Fitting a minibinder to dihydrofolate reductase

An arginine on one helix of dihydrofolate reductase offers a binder both a positive charge and a long flank to lean against. Our target is this enzyme, from Gammaproteobacteria, and our binder has 63 residues. Every structure and binding change here is a computational prediction, not an observation.

Target: MMISIIVAAAENNVIGQQGELPWHLPEDLKRFRSITMGKPIVMGRLTHESIGKALPGRRNIVISRQPGYAAAGCEVVPSPQAALDAAAGEDEVMIIGGGRIYEQMLPMTDRIYLTRVRSQPQGDAFFPALNETDWELLESEDFPAGPNRPLGFSVDTLQRSTD

Starting binder: MTKEEMIKEIEELLNSDDEFYDLYSMIYTLRYKKAIEANDEEKLREILEALRADYEEFKKENQ

A model of the two together, with the target as the first chain:
Amino acid sequence: MMISIIVAAAENNVIGQQGELPWHLPEDLKRFRSITMGKPIVMGRLTHESIGKALPGRRNIVISRQPGYAAAGCEVVPSPQAALDAAAGEDEVMIIGGGRIYEQMLPMTDRIYLTRVRSQPQGDAFFPALNETDWELLESEDFPAGPNRPLGFSVDTLQRSTD
Amino acid sequence: MTKEEMIKEIEELLNSDDEFYDLYSMIYTLRYKKAIEANDEEKLREILEALRADYEEFKKENQ
Repeated sequence: MMISIIVAAAENNVIGQQGELPWHLPEDLKRFRSITMGKPIVMGRLTHESIGKALPGRRNIVISRQPGYAAAGCEVVPSPQAALDAAAGEDEVMIIGGGRIYEQMLPMTDRIYLTRVRSQPQGDAFFPALNETDWELLESEDFPAGPNRPLGFSVDTLQRSTD
Repeated sequence: MTKEEMIKEIEELLNSDDEFYDLYSMIYTLRYKKAIEANDEEKLREILEALRADYEEFKKENQ
């Protein structure tokens, strides 16, 4: 099973501020939907609560250690390993955040779909810094700022290096 | 426009279409819940206006 992270992070590695996205990038959210559709998605409780309900067309797996926590339309599991066990047999599982979940699951991740947002917002949630020697760039596309795109961004597909 | 009317329309727009919810819930859901908790009608109005604009753009792209 391929274990993948999908993330949009600013130049300073900010991914959120008080649970909110610090940008408005519908183009990136379309890519998020396209890449994750039909795959299991793994998230922390706070990310699920920020979304509000299960995202359609995907198995929603929510990690929470809170006893008795329930999320309608979701599978609730107590740990990152339990989330991977629940997704066992799938071709790819998508880790969608937030910052604590990215930190915990980055060591077991094979692939990263990284949107780098050309912004340096204030924030309280972060994507972990990557060691460049651990990750191979498979694909990169640039979307510069312009009249119909207030913030430029790039999209990279990163694969864990095989030494 | 009343607080209750604004909340009703925000929820109707977000839940109007599964694809629209999928694209925009990450932007709006927590923001509007916070505005409700704070009883912040000005923020609710700002959210509703922005959401209306995104919904109109979404409809154009799906024509």

That arginine is the target's Arg33, and the binder's second helix lies across it. Each round makes replacements in the template, the best binder so far.

Round 1. With lysine in place of both Glu19 and Tyr28, the predicted effect on binding is strongly negative. Glu19 rests on the target's Arg33, while Tyr28 grazes its His24. Charge repulsion from Arg33 is conceivable, but the variant yields no reliable structure to check.

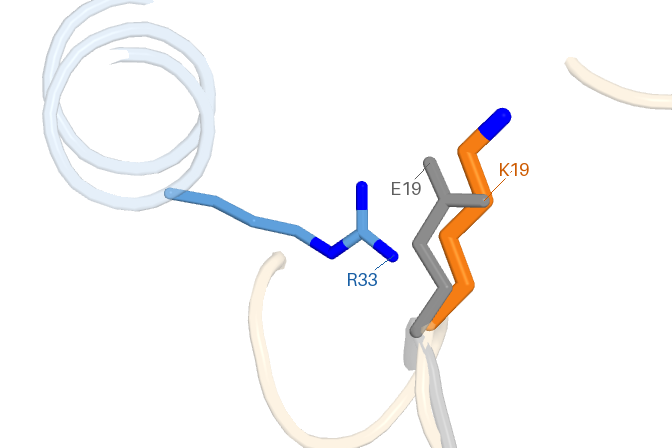
Lysine in place of Glu19 near Arg33, with the old side chain gray, the new one orange and the target blue. Throughout, dashed lines are the polar contacts of just the one model drawn; only those that persist from model to model count as bonds in the text.

Round 2. In the variant with methionine in place of Glu19 and phenylalanine in place of Tyr28, predicted recognition is far poorer than in the template. These uncharged side chains also give no trustworthy complex, so added positive charge cannot explain both rounds.

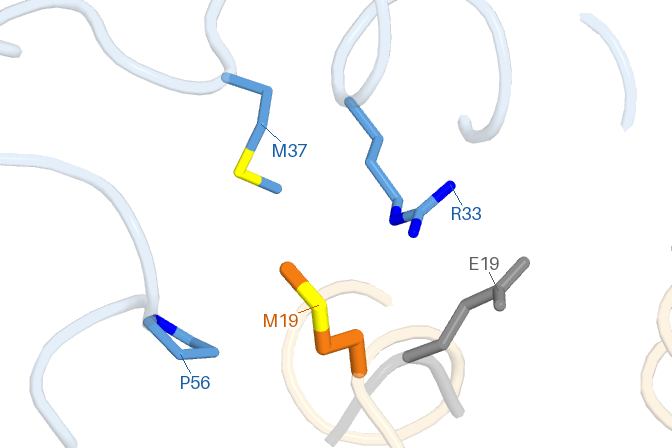
Methionine in place of Glu19, with the target's Arg33, Met37 and Pro56.

Round 3. When alanine is introduced in place of Asp22, arginine in place of Lys33 and glutamate in place of Asp54, predicted binding declines sharply. Asp22 forms salt bridges with the target's Arg33 and Arg58, which alanine cannot do. Asp54 hydrogen-bonds to its His24, and Lys33 makes little contact. The lost bridges are the natural suspect, though the new arrangement is uncertain.

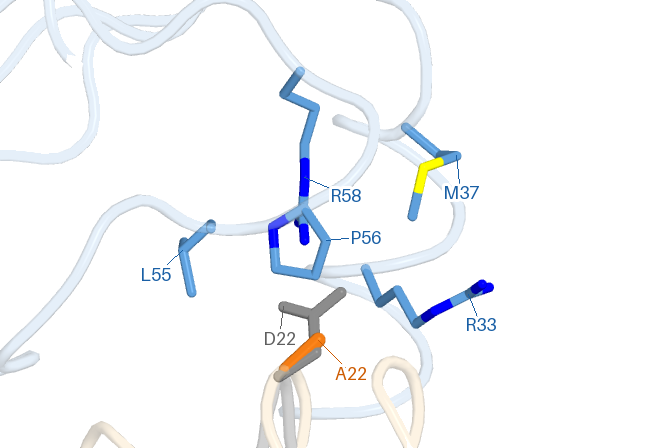
Alanine in place of Asp22, with the target's Arg33, Pro56 and Arg58.

Round 4. With leucine in place of Glu19 and methionine in place of Lys34, the modelled complex is likely looser than the template's. Leu19 still leans on the target's Arg33. Met34, lacking lysine's charged tip, gives up a salt bridge to the target's Glu20 and a hydrogen bond to its Gln18 backbone, a plausible cost. The binder's Arg31 and Leu23 also lose their hold on target Leu21 and Leu29, respectively.

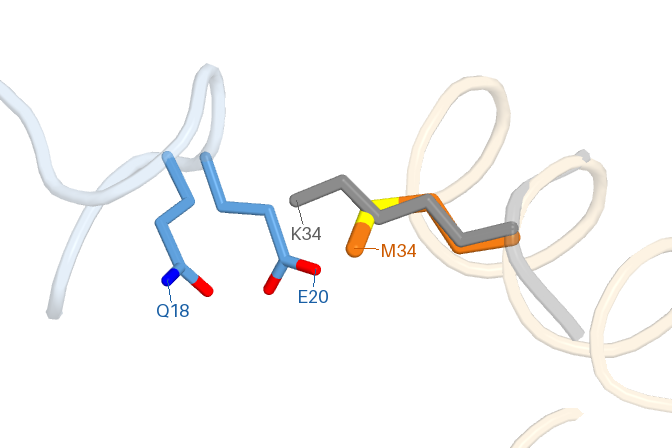
Methionine in place of Lys34, with the target's Gln18 and Glu20.

Round 5. Modelling tryptophan in place of Asp18, tyrosine in place of Leu30 and histidine in place of Arg31 puts the design far below the template. Asp18 touches the target's Pro56, and Leu30 its Gly19 and Ser50. Arg31 grips the target's Glu20 and Leu21 backbone, a job for which histidine is probably too short and too weakly charged. No dependable structure emerges.

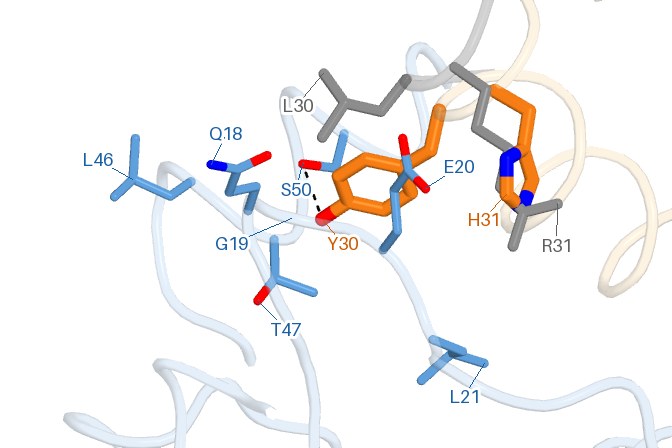
Tyrosine in place of Leu30 and histidine in place of Arg31, with the target's Gly19, Glu20, Leu21 and Ser50.

Round 6. The predicted effect of phenylalanine in place of Asp22 and histidine in place of Arg31 is heavily negative. The model cannot settle on a complex. Together the replacements remove the charged partners of the target's Arg33 and Arg58 and one partner of its Glu20, and either loss could matter.

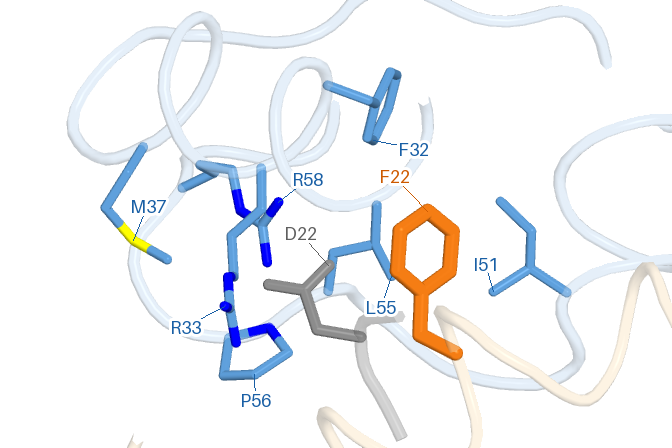
Phenylalanine in place of Asp22, with the target's Phe32, Arg33 and Arg58.

Round 7. With asparagine in place of Tyr21, phenylalanine in place of Tyr24 and proline in place of Asp54, predicted recognition is much poorer. In the template, Tyr21 hydrogen-bonds to the target's backbone at Ile51 and Lys53, and Tyr24 rests on its Pro26. Asparagine may fall short of that backbone, and proline may distort the binder's third helix, but no credible structure decides the matter.

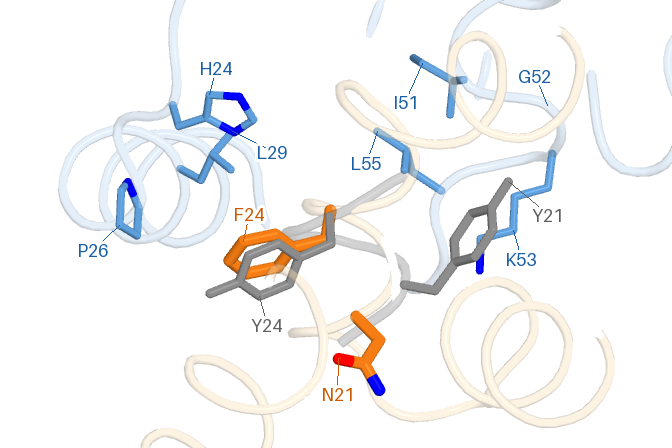
Asparagine in place of Tyr21 and phenylalanine in place of Tyr24, with the target's Pro26, Ile51 and Lys53.

Round 8. When leucine goes in place of Asn15 and tyrosine in place of Leu30, predicted binding declines. Leu15 touches the target's Lys53 without asparagine's hydrogen bond. Tyr30 keeps leucine's contacts and reaches the target's Gln18, while the binder's Lys34 loses its bonds to Gln18 and Glu20. The ring may be crowding out the lysine.

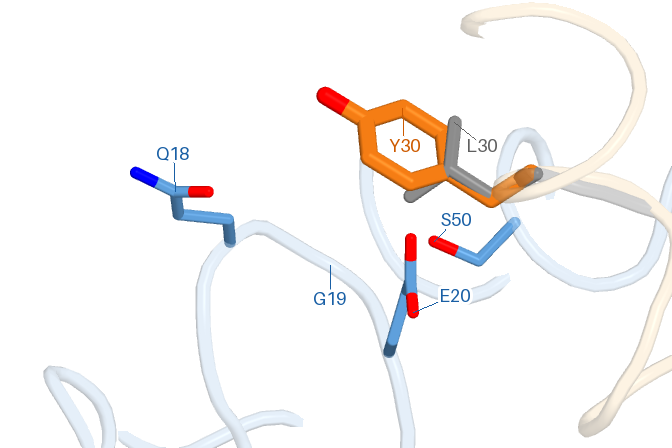
Tyrosine in place of Leu30, with the target's Gln18, Gly19, Glu20 and Ser50.

Round 9. The modelled complex bearing proline in place of Asp18 and tyrosine in place of Leu23 is likely looser than the template's. Pro18 retains contact with the target's Pro56. Tyr23 still meets the target's Lys30 and Arg33 but leaves its Leu29, suggesting that a ring fits this hydrophobic spot less well.

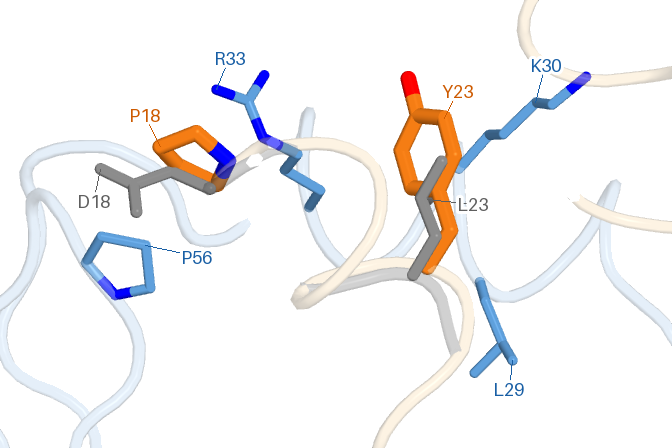
Tyrosine in place of Leu23 and proline in place of Asp18, with the target's Leu29, Lys30, Arg33 and Pro56.

Round 10. Arginine in place of Asn15, threonine in place of Asp22 and aspartate in place of Glu61 put predicted binding far below the template's. Asp61 preserves a salt bridge to the target's Lys30, but Arg15 finds no lasting partner. Thr22 touches the target's Arg33 while losing Pro56 and both arginine bridges, again pointing to the value of negative charge here.

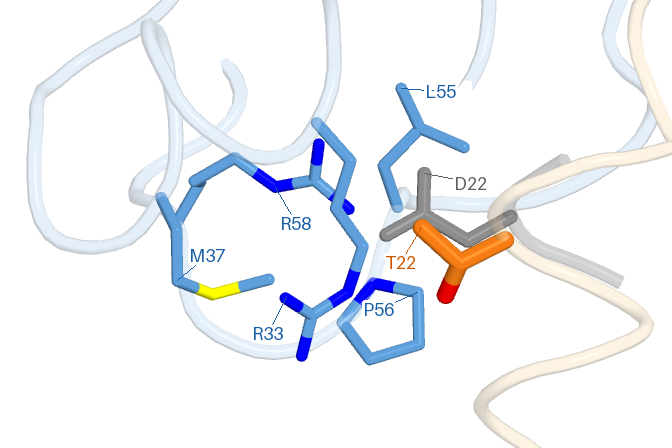
Threonine in place of Asp22, with the target's Arg33, Pro56 and Arg58.

Round 11. The predicted effect of isoleucine in place of Leu23 and methionine in place of Leu30 is strongly positive. Ile23 keeps the target's Leu29 and Lys30, trading Arg33 for Pro26. Flexible Met30 adds the target's Glu20 to leucine's contacts, and the binder's Met26 now reaches target Leu29. Snugger packing probably explains the gain, though neither replacement can be credited alone. Both enter the template.

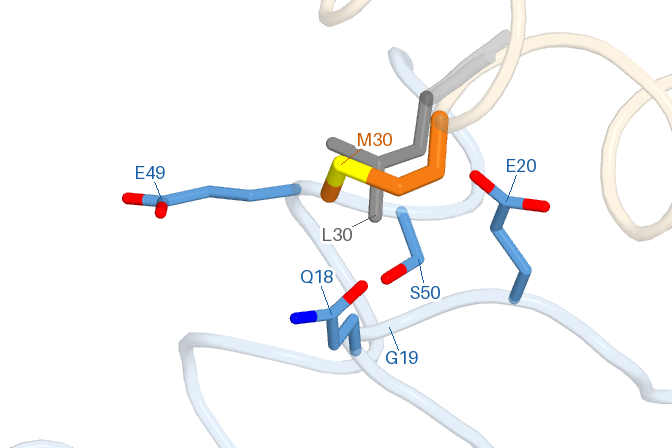
Methionine in place of Leu30, with the target's Gly19, Glu20 and Ser50.

Round 12. With glutamate in place of Tyr24, asparagine in place of Ser25 and lysine in place of Arg31, predicted recognition is far poorer than in the new template. Ser25 makes only glancing contacts, but Tyr24's ring covers the target's Pro26. Lysine keeps the charge facing the target's Glu20, yet offers fewer hydrogen bonds than arginine. Without a convincing complex, the cause stays open.

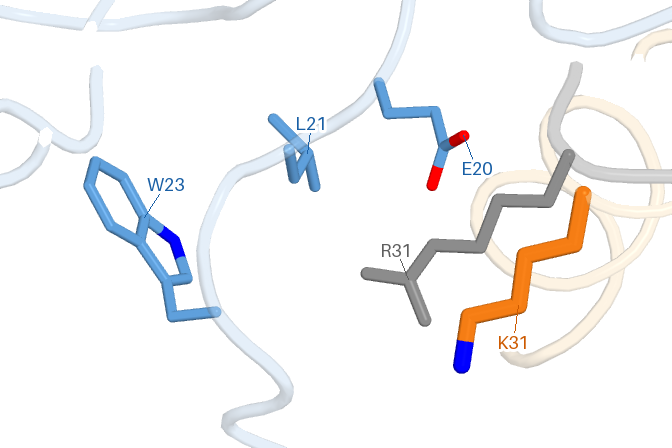
Lysine in place of Arg31, with the target's Glu20, Leu21 and Trp23.

Round 13. When glutamine is introduced in place of both Asn15 and Tyr28, predicted binding drops steeply, and the binder finds no reliable placement. The old contacts, a hydrogen bond to the target's Lys53 and a brush with its His24, hardly explain so much. Tyr28 may support the binder's own fold.

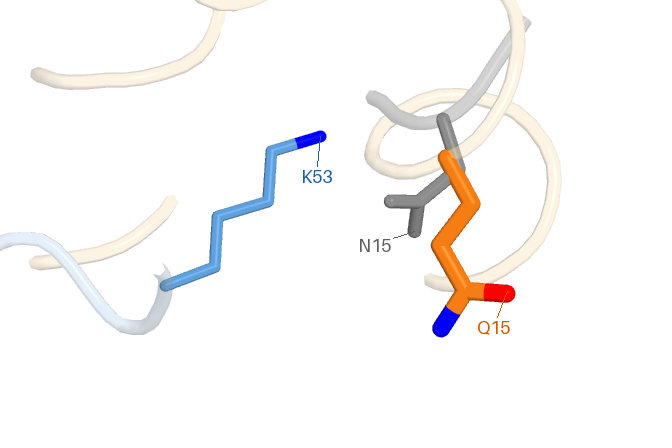
Glutamine in place of Asn15, with the target's Lys53.

Round 14. With phenylalanine in place of Ile23 and aspartate in place of Glu61, the modelled complex is likely much looser. Asp61 still pairs with the target's Lys30. Phe23 touches the target's Lys30 and Arg33 but abandons Pro26 and Leu29, echoing tyrosine and making the ring the likelier cause.

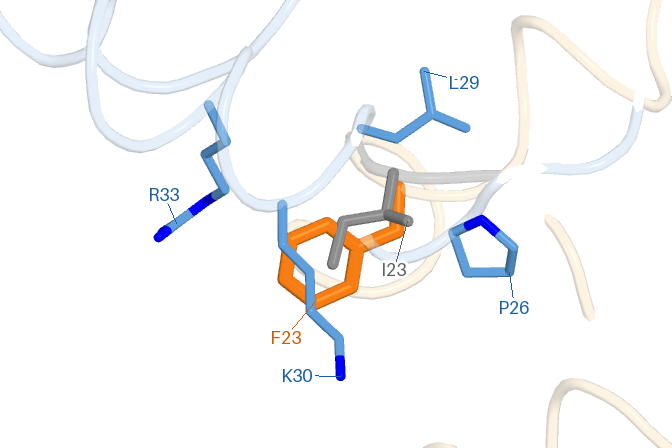
Phenylalanine in place of Ile23, with the target's Pro26, Leu29, Lys30 and Arg33.

Round 15. Modelling glutamate in place of Asp18, threonine in place of Glu19 and glutamine in place of Ile27 puts the design above the template. Glu18 and Thr19 stay on the target's Pro56 and Arg33. Gln27 keeps the target's His24 and exchanges contact with Leu29 for a hydrogen bond to the Trp23 backbone, which may be the advantage. Elsewhere, the binder's Tyr24 picks up target Leu29, Ile23 shifts from Pro26 to Arg33, and both hydrogen bonds to Lys53 disappear. All three replacements join the template.

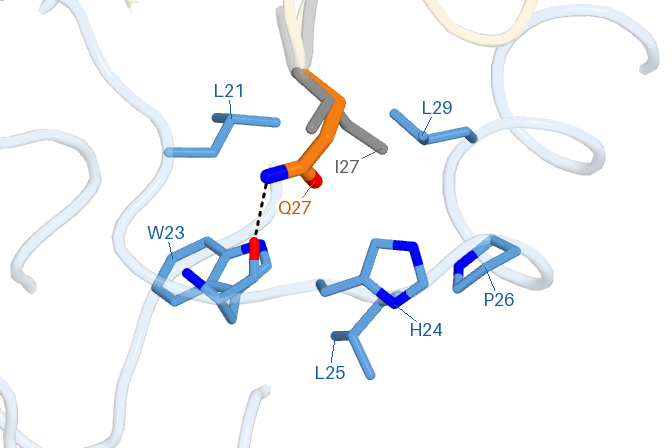
Glutamine in place of Ile27, with the target's Trp23, His24 and Leu29.

Round 16. The predicted effect of asparagine in place of Glu18, glutamate in place of Ile23 and valine in place of Thr29 is strongly negative. Asn18 still touches the target's Pro56, but charged Glu23 leaves its Leu29. Val29, lacking a hydroxyl, loses the target's Ser50 and a hydrogen bond to its Ile51 backbone. New contacts from the binder's Tyr21 and Tyr24 apparently cannot compensate.

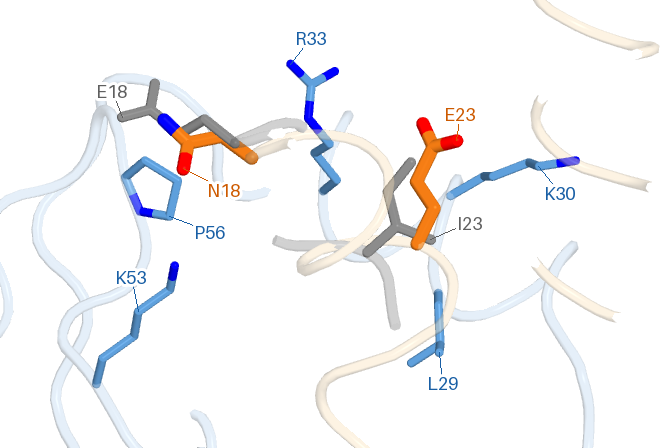
Glutamate in place of Ile23 and asparagine in place of Glu18, with the target's Leu29, Lys30, Arg33 and Pro56.

The best design comes from round 15. It carries Glu18, Thr19, Ile23, Gln27 and Met30, and is predicted to bind far better than the starting binder.

Final binder: MTKEEMIKEIEELLNSDETFYDIYSMQYTMRYKKAIEANDEEKLREILEALRADYEEFKKENQ

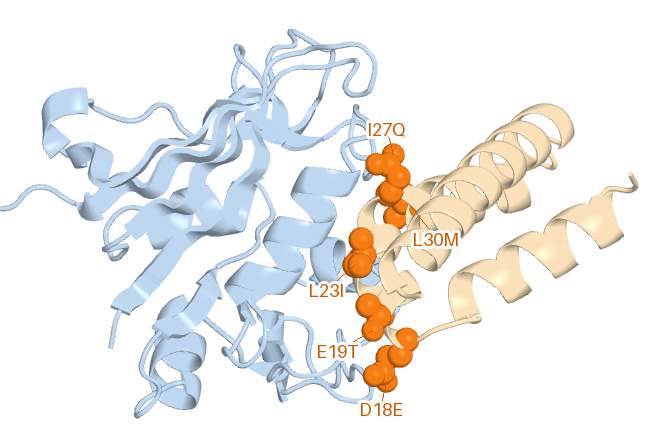
The final complex, with the target pale blue, the binder pale orange and the changed side chains as orange spheres.

So what does this target want? Because replacements always come in groups, each preference is an inference. The predictions favor opposite charges at the two ends of the site: binder Asp22 against the target's Arg33 and Arg58, and binder Arg31 and Lys34 against its Glu20. Between them they favor aliphatic side chains, with Ile23 and Met26 on the target's Leu29 and Met30 beside its Gly19 and Ser50. Hydrogen bonds from the binder's Tyr21, Gln27 and Thr29 to the target's backbone complete the fit.

They disfavor neutralizing binder positions 22 or 34, shortening Arg31, putting a ring at 23 or 30, and placing an acid at 23. Tyr28 also seems worth keeping: it scarcely meets the target, yet every variant that replaces it is predicted to bind far worse.